Engineer: The target is Trm112p-like protein, with this sequence: MINKDLLEIVACPETLQPLTEADGALIARVNAAIAGRTLTNVGGERVTEPIEGGLLREDGQIVYPIRDGIPVLLVDEGIAVPAA

The starting minibinder is: SRLELAALAPKLIAEVSGEKEVEEALSRFRRELRKTSFSKAKQRRLANSFRRYLRGMVRRKRRKAQ

The two are predicted to dock like this:
């Protein structure tokens, strides 16, 4: 679970848009794309490990993975949200 | 302001790579916090949350570099 205070002080590292916790349906879509080997991050690396959660950018287009309880707020680690 | 704080945080997150840098980043973060309308108690909570986050990011970056 992400500390609410942290969400008040962090933003998308590229656009500065607010971030919110991604819901389970979005995380399931991302993990399905990872399992299908069809997902690359913004930095061009293939995403091979499932994510335990994510922080969704306000426009809904990018999710930043949560790994080991840490939201990875680096531009290159962003994941384009797969189509539903 | 909160906007200035939101713009600073991503830069600090990208820059930190060790404990010395965490404390330097936190010092800059606290200076911007003092410019906000947050209470002193809220400022302390936010700074503590950010410190924990930065330390976690440093540990992650070091694992990926090893």
């Amino acid at each position: 679970m992400i500390n609410k205070d942290l969400l008040e002080i962090v933003a998308c590292p590229e656009t500065l848009q607010p971030l919110t916790e991604a819901d389970g349906a979005l995380i399931a879509r991302v993990n399905a794309a990872i399992a299908g080997r069809t997902l690359t991050n913004v930095g061009g690396e293939r995403v091979t490990e499932p994510i335990e959660g994510g922080l969704l950018r306000e426009d809904g287009q990018i999710v930043y993975p949560i790994r080991d309880g840490i939201p990875v707020l680096l531009v290159d680690e962003g994941i384009a949200v797969p189509a539903a | 302001s909160r906007l200035e704080l939101a713009a600073l945080a991503p830069k600090l997150i990208a820059e930190v790579s060790g404990e010395k840098e965490v404390e330097e980043a936190l010092s800059r973060f606290r200076r911007e916090l003092r410019k906000t309308s947050f209470s002193k108690a809220k400022q302390r909570r936010l700074a503590n949350s950010f410190r924990r986050y930065l330390r976690g990011m440093v540990r992650r970056k070091r694992r990926k570099a090893q």

Analyst: Every structure and every change in binding here is a computed prediction, unconfirmed by measurement.

Engineer: Would A7E and A9F, both in the binder's first helix, hurt how it sticks to the target?

Analyst: Yes, the pair is predicted to hurt. The alanines only graze the target, whereas Glu7 rests on target Leu16 and Phe9 reaches target Leu6, Ile9, Val10 and Leu73. Some contacts appear elsewhere, but binder Phe50 loses target Ile9, and binder Tyr53 stops packing against Leu6 and Leu73. The new ring may compete for that patch, though neither mutation is isolated. The starting sequence remains the working design.

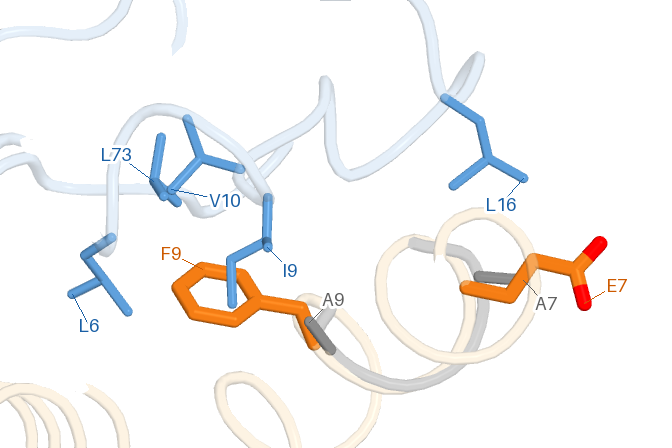
A9F and A7E near target Leu6, Ile9, Val10, Leu16 and Leu73, with old side chains gray, new ones orange and target residues blue. Dashes in these pictures mark polar contacts in a single prediction; some don't hold up in repeat predictions, and the text doesn't count them.

Engineer: Does pairing R45K with F50I, in the third helix, strengthen binding?

Analyst: No, predicted binding gets far weaker, so both are dropped. Binder Arg45 forms a salt bridge with target Asp5, which the shorter lysine hardly reaches despite keeping the charge. Binder Ile50 keeps phenylalanine's contact with target Ile9 and adds Leu6. This step alone cannot divide the blame.

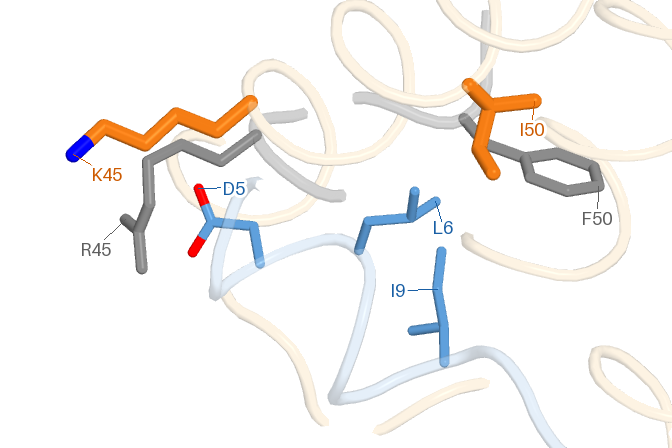
F50I and R45K beside target Asp5, Leu6 and Ile9.

Engineer: Is P10L, in the first helix, an upgrade over the working design?

Analyst: Yes, it's a predicted upgrade. Proline lies against only target Pro13, while leucine covers Val10, Ala11 and Pro13 along that loop. Binder Leu3 and Ala7 also settle onto target Leu16, although binder Ile13 eases off target Leu73. Leucine probably buries more nonpolar surface, and replacing proline may steady the helix. P10L joins the working design.

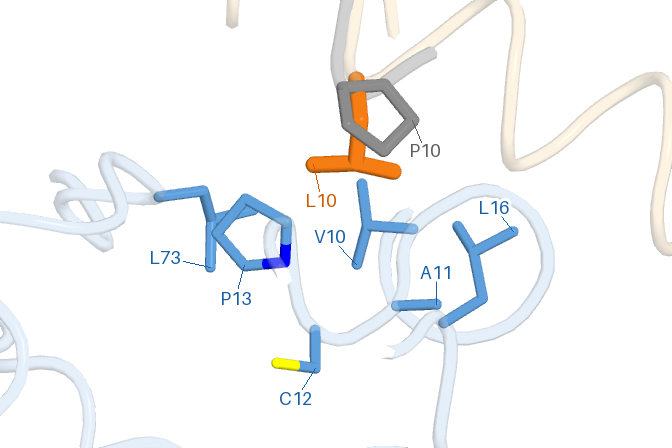
P10L with target Val10, Ala11, Pro13, Leu16 and Leu73.

Engineer: Is binding gained or reduced with Y53I, in the third helix?

Analyst: Reduced, in the prediction, so tyrosine stays. Binder Tyr53 nestles among target Leu6, Ile70, Pro71 and Leu73 and hydrogen-bonds to the Pro71 backbone. Isoleucine retains only the packing with Leu6 and Pro71. It has neither the ring's reach nor its hydroxyl, which suggests that being hydrophobic is not enough here.

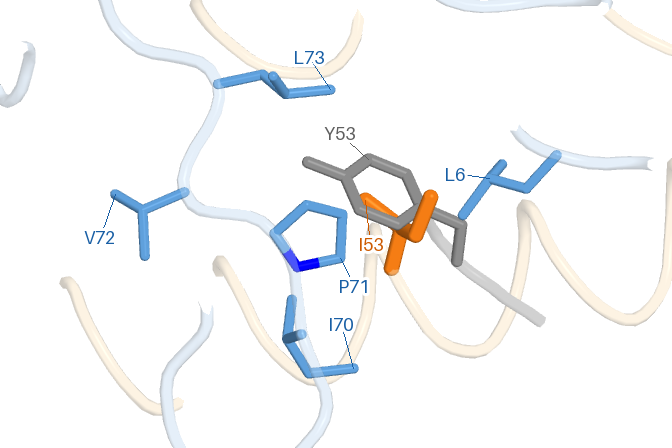
Y53I among target Leu6, Ile70, Pro71, Val72 and Leu73.

Engineer: Would R2E, near the start of the first helix, hurt binding?

Analyst: No, the prediction shows no real effect. Binder Arg2 only brushes target Glu8, and glutamate makes no lasting contact. The position seems too peripheral in this design for a charge reversal to matter. The working design keeps arginine.

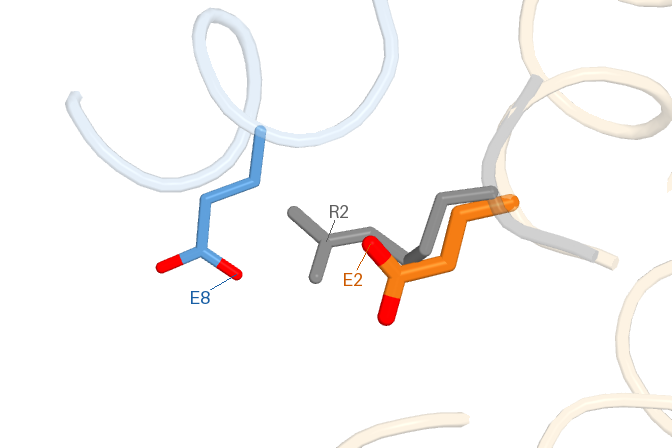
R2E near target Glu8.

Engineer: Does A7L, in the first helix, strengthen binding?

Analyst: No, binding is expected to get much weaker, and alanine stays. Binder Ala7 sits against target Leu16. The leucine variant cannot be placed reliably on the target, so its contacts are unknown. One possibility is that a methyl group already fills the gap, and a larger side chain pushes the helix away.

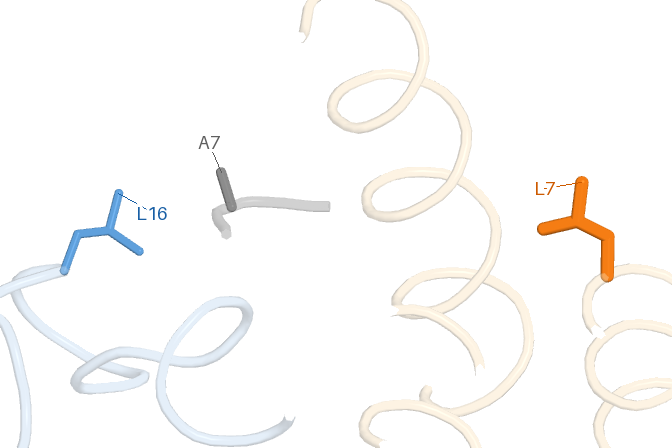
A7L overlaid on the working design's pose, beside target Leu16.

Engineer: Is Y53E, in the third helix, an upgrade for binding?

Analyst: No, it's a large predicted downgrade and is discarded. No dependable bound arrangement emerges. Tyrosine's partners, target Leu6, Ile70, Pro71 and Leu73, are all nonpolar, so glutamate would probably give up the ring's packing while burying a charge with nothing to balance it.

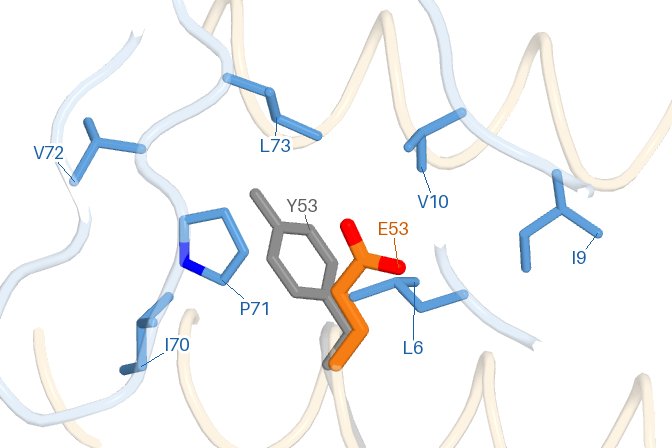
Y53E laid onto the working design's pose, with target Leu6, Ile70, Pro71 and Leu73.

Engineer: Is binding gained or reduced with F50I alone?

Analyst: Sharply reduced, according to the prediction. Binder Phe50 leans from the third helix onto target Ile9, whereas isoleucine here merely skims target Leu6. Binder Ala7 also loses target Leu16, and binder Leu10 loses target Val10, so the ring may help seat the first helix too. This mutation could by itself account for the earlier loss alongside R45K. Phe50 stays.

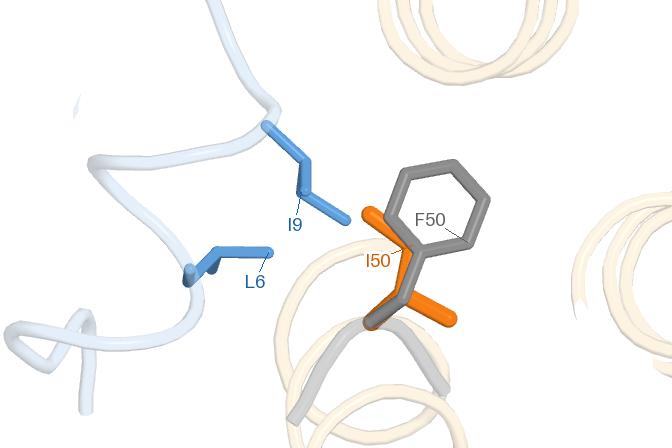
F50I next to target Leu6 and Ile9.

Engineer: Would L10I in the first helix, with S49N in the third, hurt how the binder sticks?

Analyst: Yes, they're predicted to hurt, and neither is kept. Binder Ile10 holds target Ala11 and Pro13 but gives up leucine's contact with Val10. Binder Ser49 scarcely meets target Asn3 and Asp5, while asparagine hydrogen-bonds to Asn3. The lost packing may outweigh that bond, but the two effects are not separated.

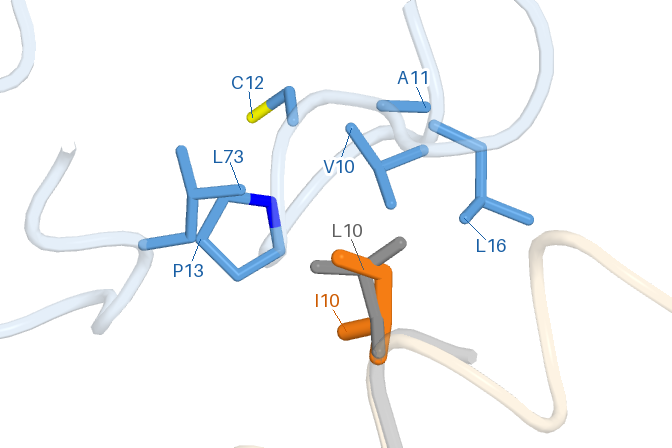
L10I beside target Val10, Ala11, Cys12 and Pro13.

Engineer: Does F38H, in the loop before the third helix, strengthen binding?

Analyst: No, computed binding gets far weaker, so phenylalanine remains. Binder Phe38 has only a glancing contact with target Glu8, and the histidine variant has no trustworthy placement. The contacts don't explain a loss this large. The more hydrophobic ring might be supporting the binder's own fold.

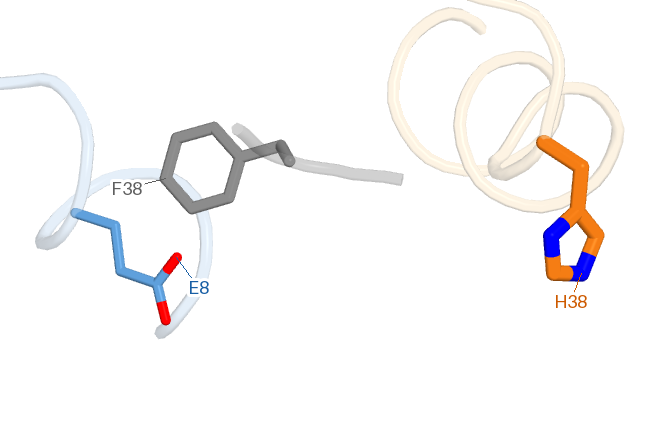
F38H superimposed on the working design's pose, near target Glu8.

Engineer: Is F50V, in the third helix, an upgrade over the working design?

Analyst: No, it's modelled as a steep downgrade and is set aside. Phenylalanine rests on target Ile9, but with valine it is unclear how the binder sits at all. Like isoleucine, valine is smaller and branches close to the backbone, so both probably fail to fill the ring's space.

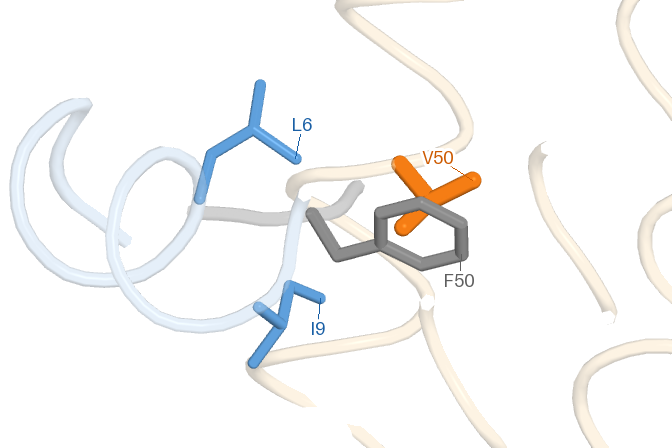
F50V with target Leu6 and Ile9.

Engineer: Is binding gained or reduced with I13L, in the first helix?

Analyst: Predicted binding is greatly reduced, so isoleucine stays. Binder Ile13 only lightly meets target Val10, Leu73 and Leu74, and the leucine variant yields no reliable complex. Such faint contacts don't account for the result. The two side chains are the same size, so their shape presumably matters.

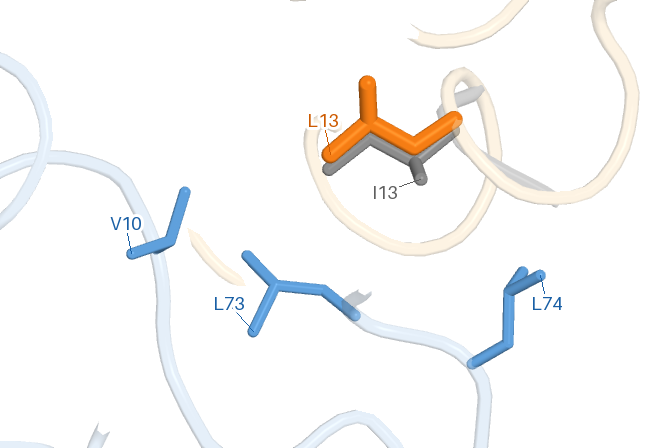
I13L overlaid on the working design's pose, near target Val10, Leu73 and Leu74.

Engineer: Would M57N, in the third helix, hurt binding?

Analyst: No, it's expected to have no real effect. Binder Met57 lies across target Ile70 and Leu74, while asparagine just grazes Ile70. Binder Arg60 loses its salt bridge with target Glu77, but also escapes the like charge of target Arg67, and those changes may partly cancel. With no predicted gain, methionine stays.

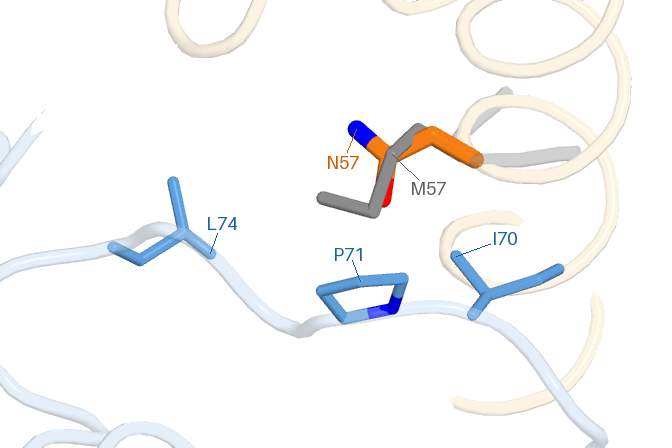
M57N beside target Ile70, Pro71 and Leu74.

Engineer: Does L10F, in the first helix, strengthen the binder's hold?

Analyst: No, the predicted hold gets much weaker, and leucine is retained. Leucine fits against target Val10, Ala11 and Pro13, while the phenylalanine variant cannot be positioned with any certainty. A rigid ring may be too bulky for that loop.

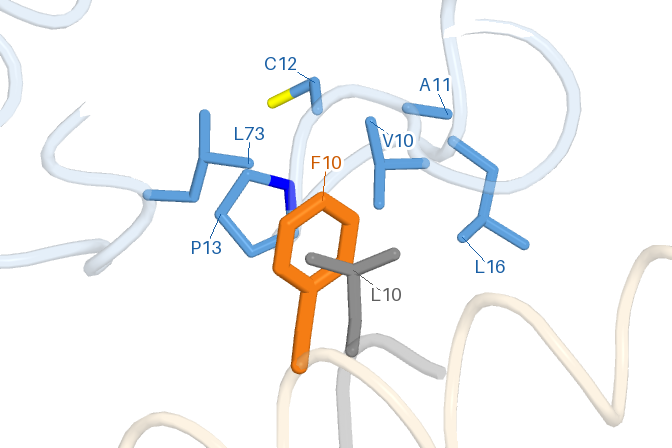
L10F with target Val10, Ala11, Pro13 and Leu73.

Engineer: Is A6Y, also in the first helix, an upgrade?

Analyst: No, it's a major downgrade in predicted binding. Binder Ala6 is just within reach of target Ile9, Ala11 and Leu16. Tyrosine presses onto Ile9, but binder Ala7 comes off target Leu16 and binder Leu10 off target Val10. The added bulk seems to unseat its neighbors, so alanine stays.

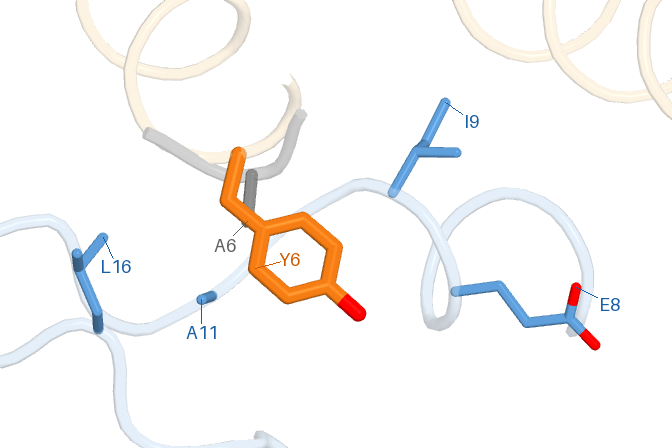
A6Y among target Glu8, Ile9, Ala11 and Leu16.

Engineer: Is binding gained or reduced with Y53D, in the third helix?

Analyst: Heavily reduced, by the prediction, and no credible bound structure appears. Aspartate is short and charged, so it is unlikely to replace tyrosine's packing against target Leu6, Ile70, Pro71 and Leu73, or its hydrogen bond to the Pro71 backbone. That fits the isoleucine and glutamate results, and binder Tyr53 stays.

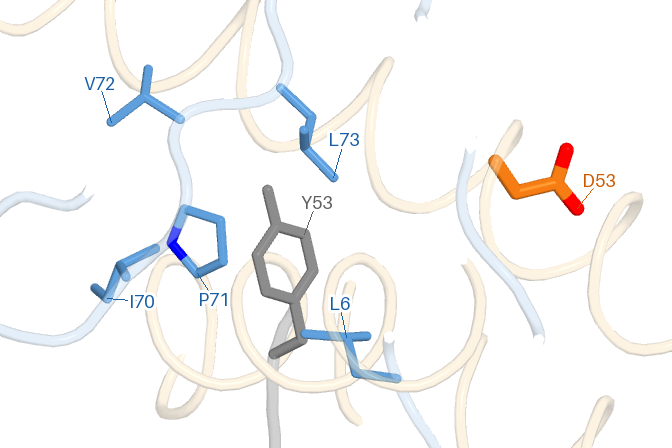
Y53D laid onto the working design's pose, with target Leu6, Ile70, Pro71, Val72 and Leu73.

Engineer: Would L5I, in the first helix, hurt how the binder sticks?

Analyst: No, it's predicted to help, actually. Binder Leu5 has no persistent contact with the target, whereas isoleucine settles against target Ile9. Branching nearer the backbone may put nonpolar surface where Ile9 can meet it, without adding bulk. L5I joins P10L in the working design.

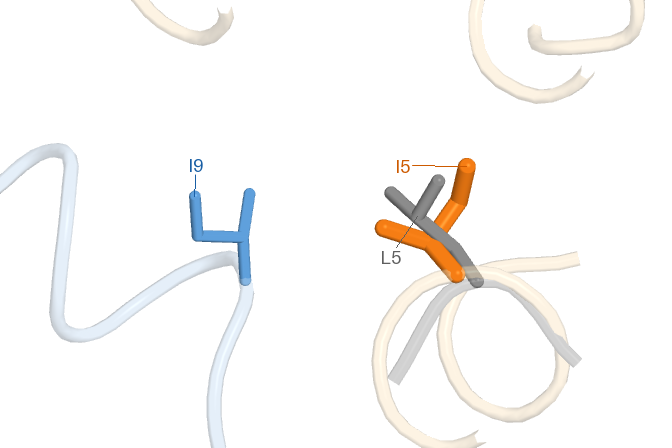
L5I next to target Ile9.

Engineer: Does K42N, in the third helix, strengthen binding?

Analyst: No, modelled binding gets far weaker, so lysine stays. Binder Lys42 forms a salt bridge with target Glu8, while the short, neutral asparagine finds no steady partner. Binder Arg45 and Leu46 pick up Glu8, and binder Ser49 hydrogen-bonds to target Asp5, but these apparently cannot replace the original charge pair.

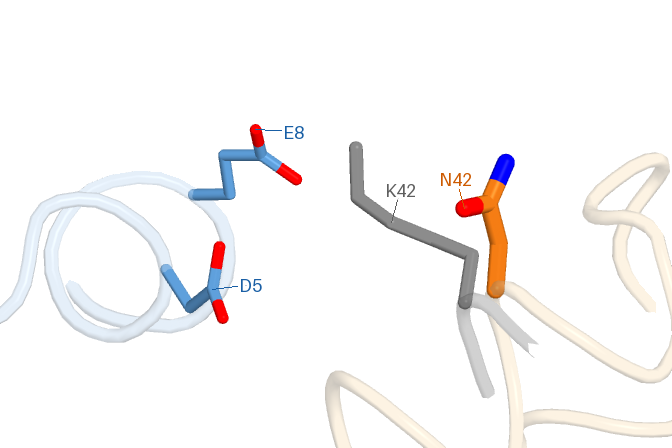
K42N near target Asp5 and Glu8.

Engineer: Are S49L and G56K together, in the third helix, an upgrade over the working design?

Analyst: Yes, they're a predicted upgrade, and both are kept. Where serine only skirts target Asn3 and Asp5, binder Leu49 lies against both and against Leu6. Glycine hardly reaches target Ile70, but binder Lys56 rests on it, presumably through its hydrocarbon stem. Binder Tyr53 stops packing against target Leu6 and Leu73, while binder Leu10 picks up Leu73 and binder Ala6 gains target Val10. Both new residues cover more surface and generally suit helices better, but neither can be credited alone.

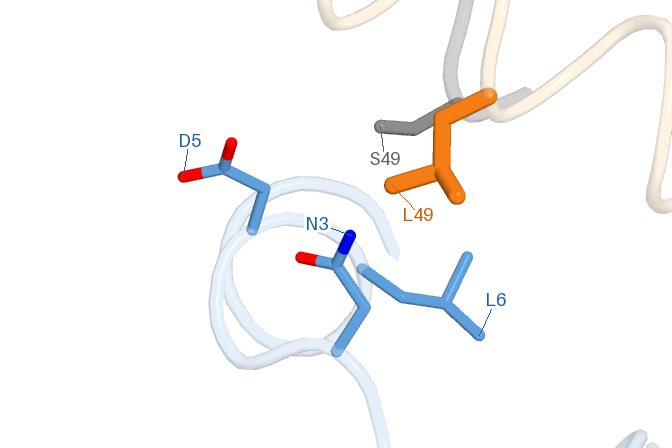
S49L beside target Asn3, Asp5 and Leu6.

Engineer: Which design comes out best overall?

Analyst: The one carrying L5I, P10L, S49L and G56K, which is predicted to bind far better than the start, with a confidently modelled interface. Its sequence is: SRLEIAALALKLIAEVSGEKEVEEALSRFRRELRKTSFSKAKQRRLANLFRRYLRKMVRRKRRKAQ

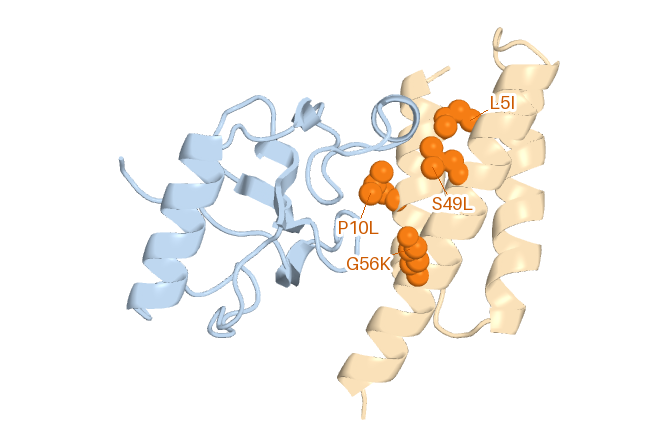
The whole final complex, with the target pale blue, the binder pale orange and side chains that differ from the start as orange spheres.

Engineer: What does this target want from a binder?

Analyst: The predictions favor a closely fitted nonpolar center. On the binder, that means tyrosine at 53, packing against target Ile70 and Pro71 and hydrogen-bonding to that loop's backbone, and leucine at 10 against target Ala11 and Pro13. Binder Phe50 and Ile5 cover target Ile9. Binder Leu49 and Lys56 are favored as a pair, extending the packing over target Asn3, Asp5, Leu6 and Ile70.

Around that center, the predictions favor long, positive side chains facing the target's acids. The clearest case is binder Lys42 with target Glu8. Binder Arg45 also pairs with target Asp5, binder Arg63 with target Asp68, and binder Arg60 and Lys64 with target Glu77, though no step isolates their worth.

The predictions argue against bulk at binder positions 6 and 7, phenylalanine at 10, smaller branched residues at 50 or 53, acids at 53, and giving up the lysine at 42. They also favor keeping binder Ile13 and Phe38, despite their modest contacts, while positions 2 and 57 tolerate the replacements tried.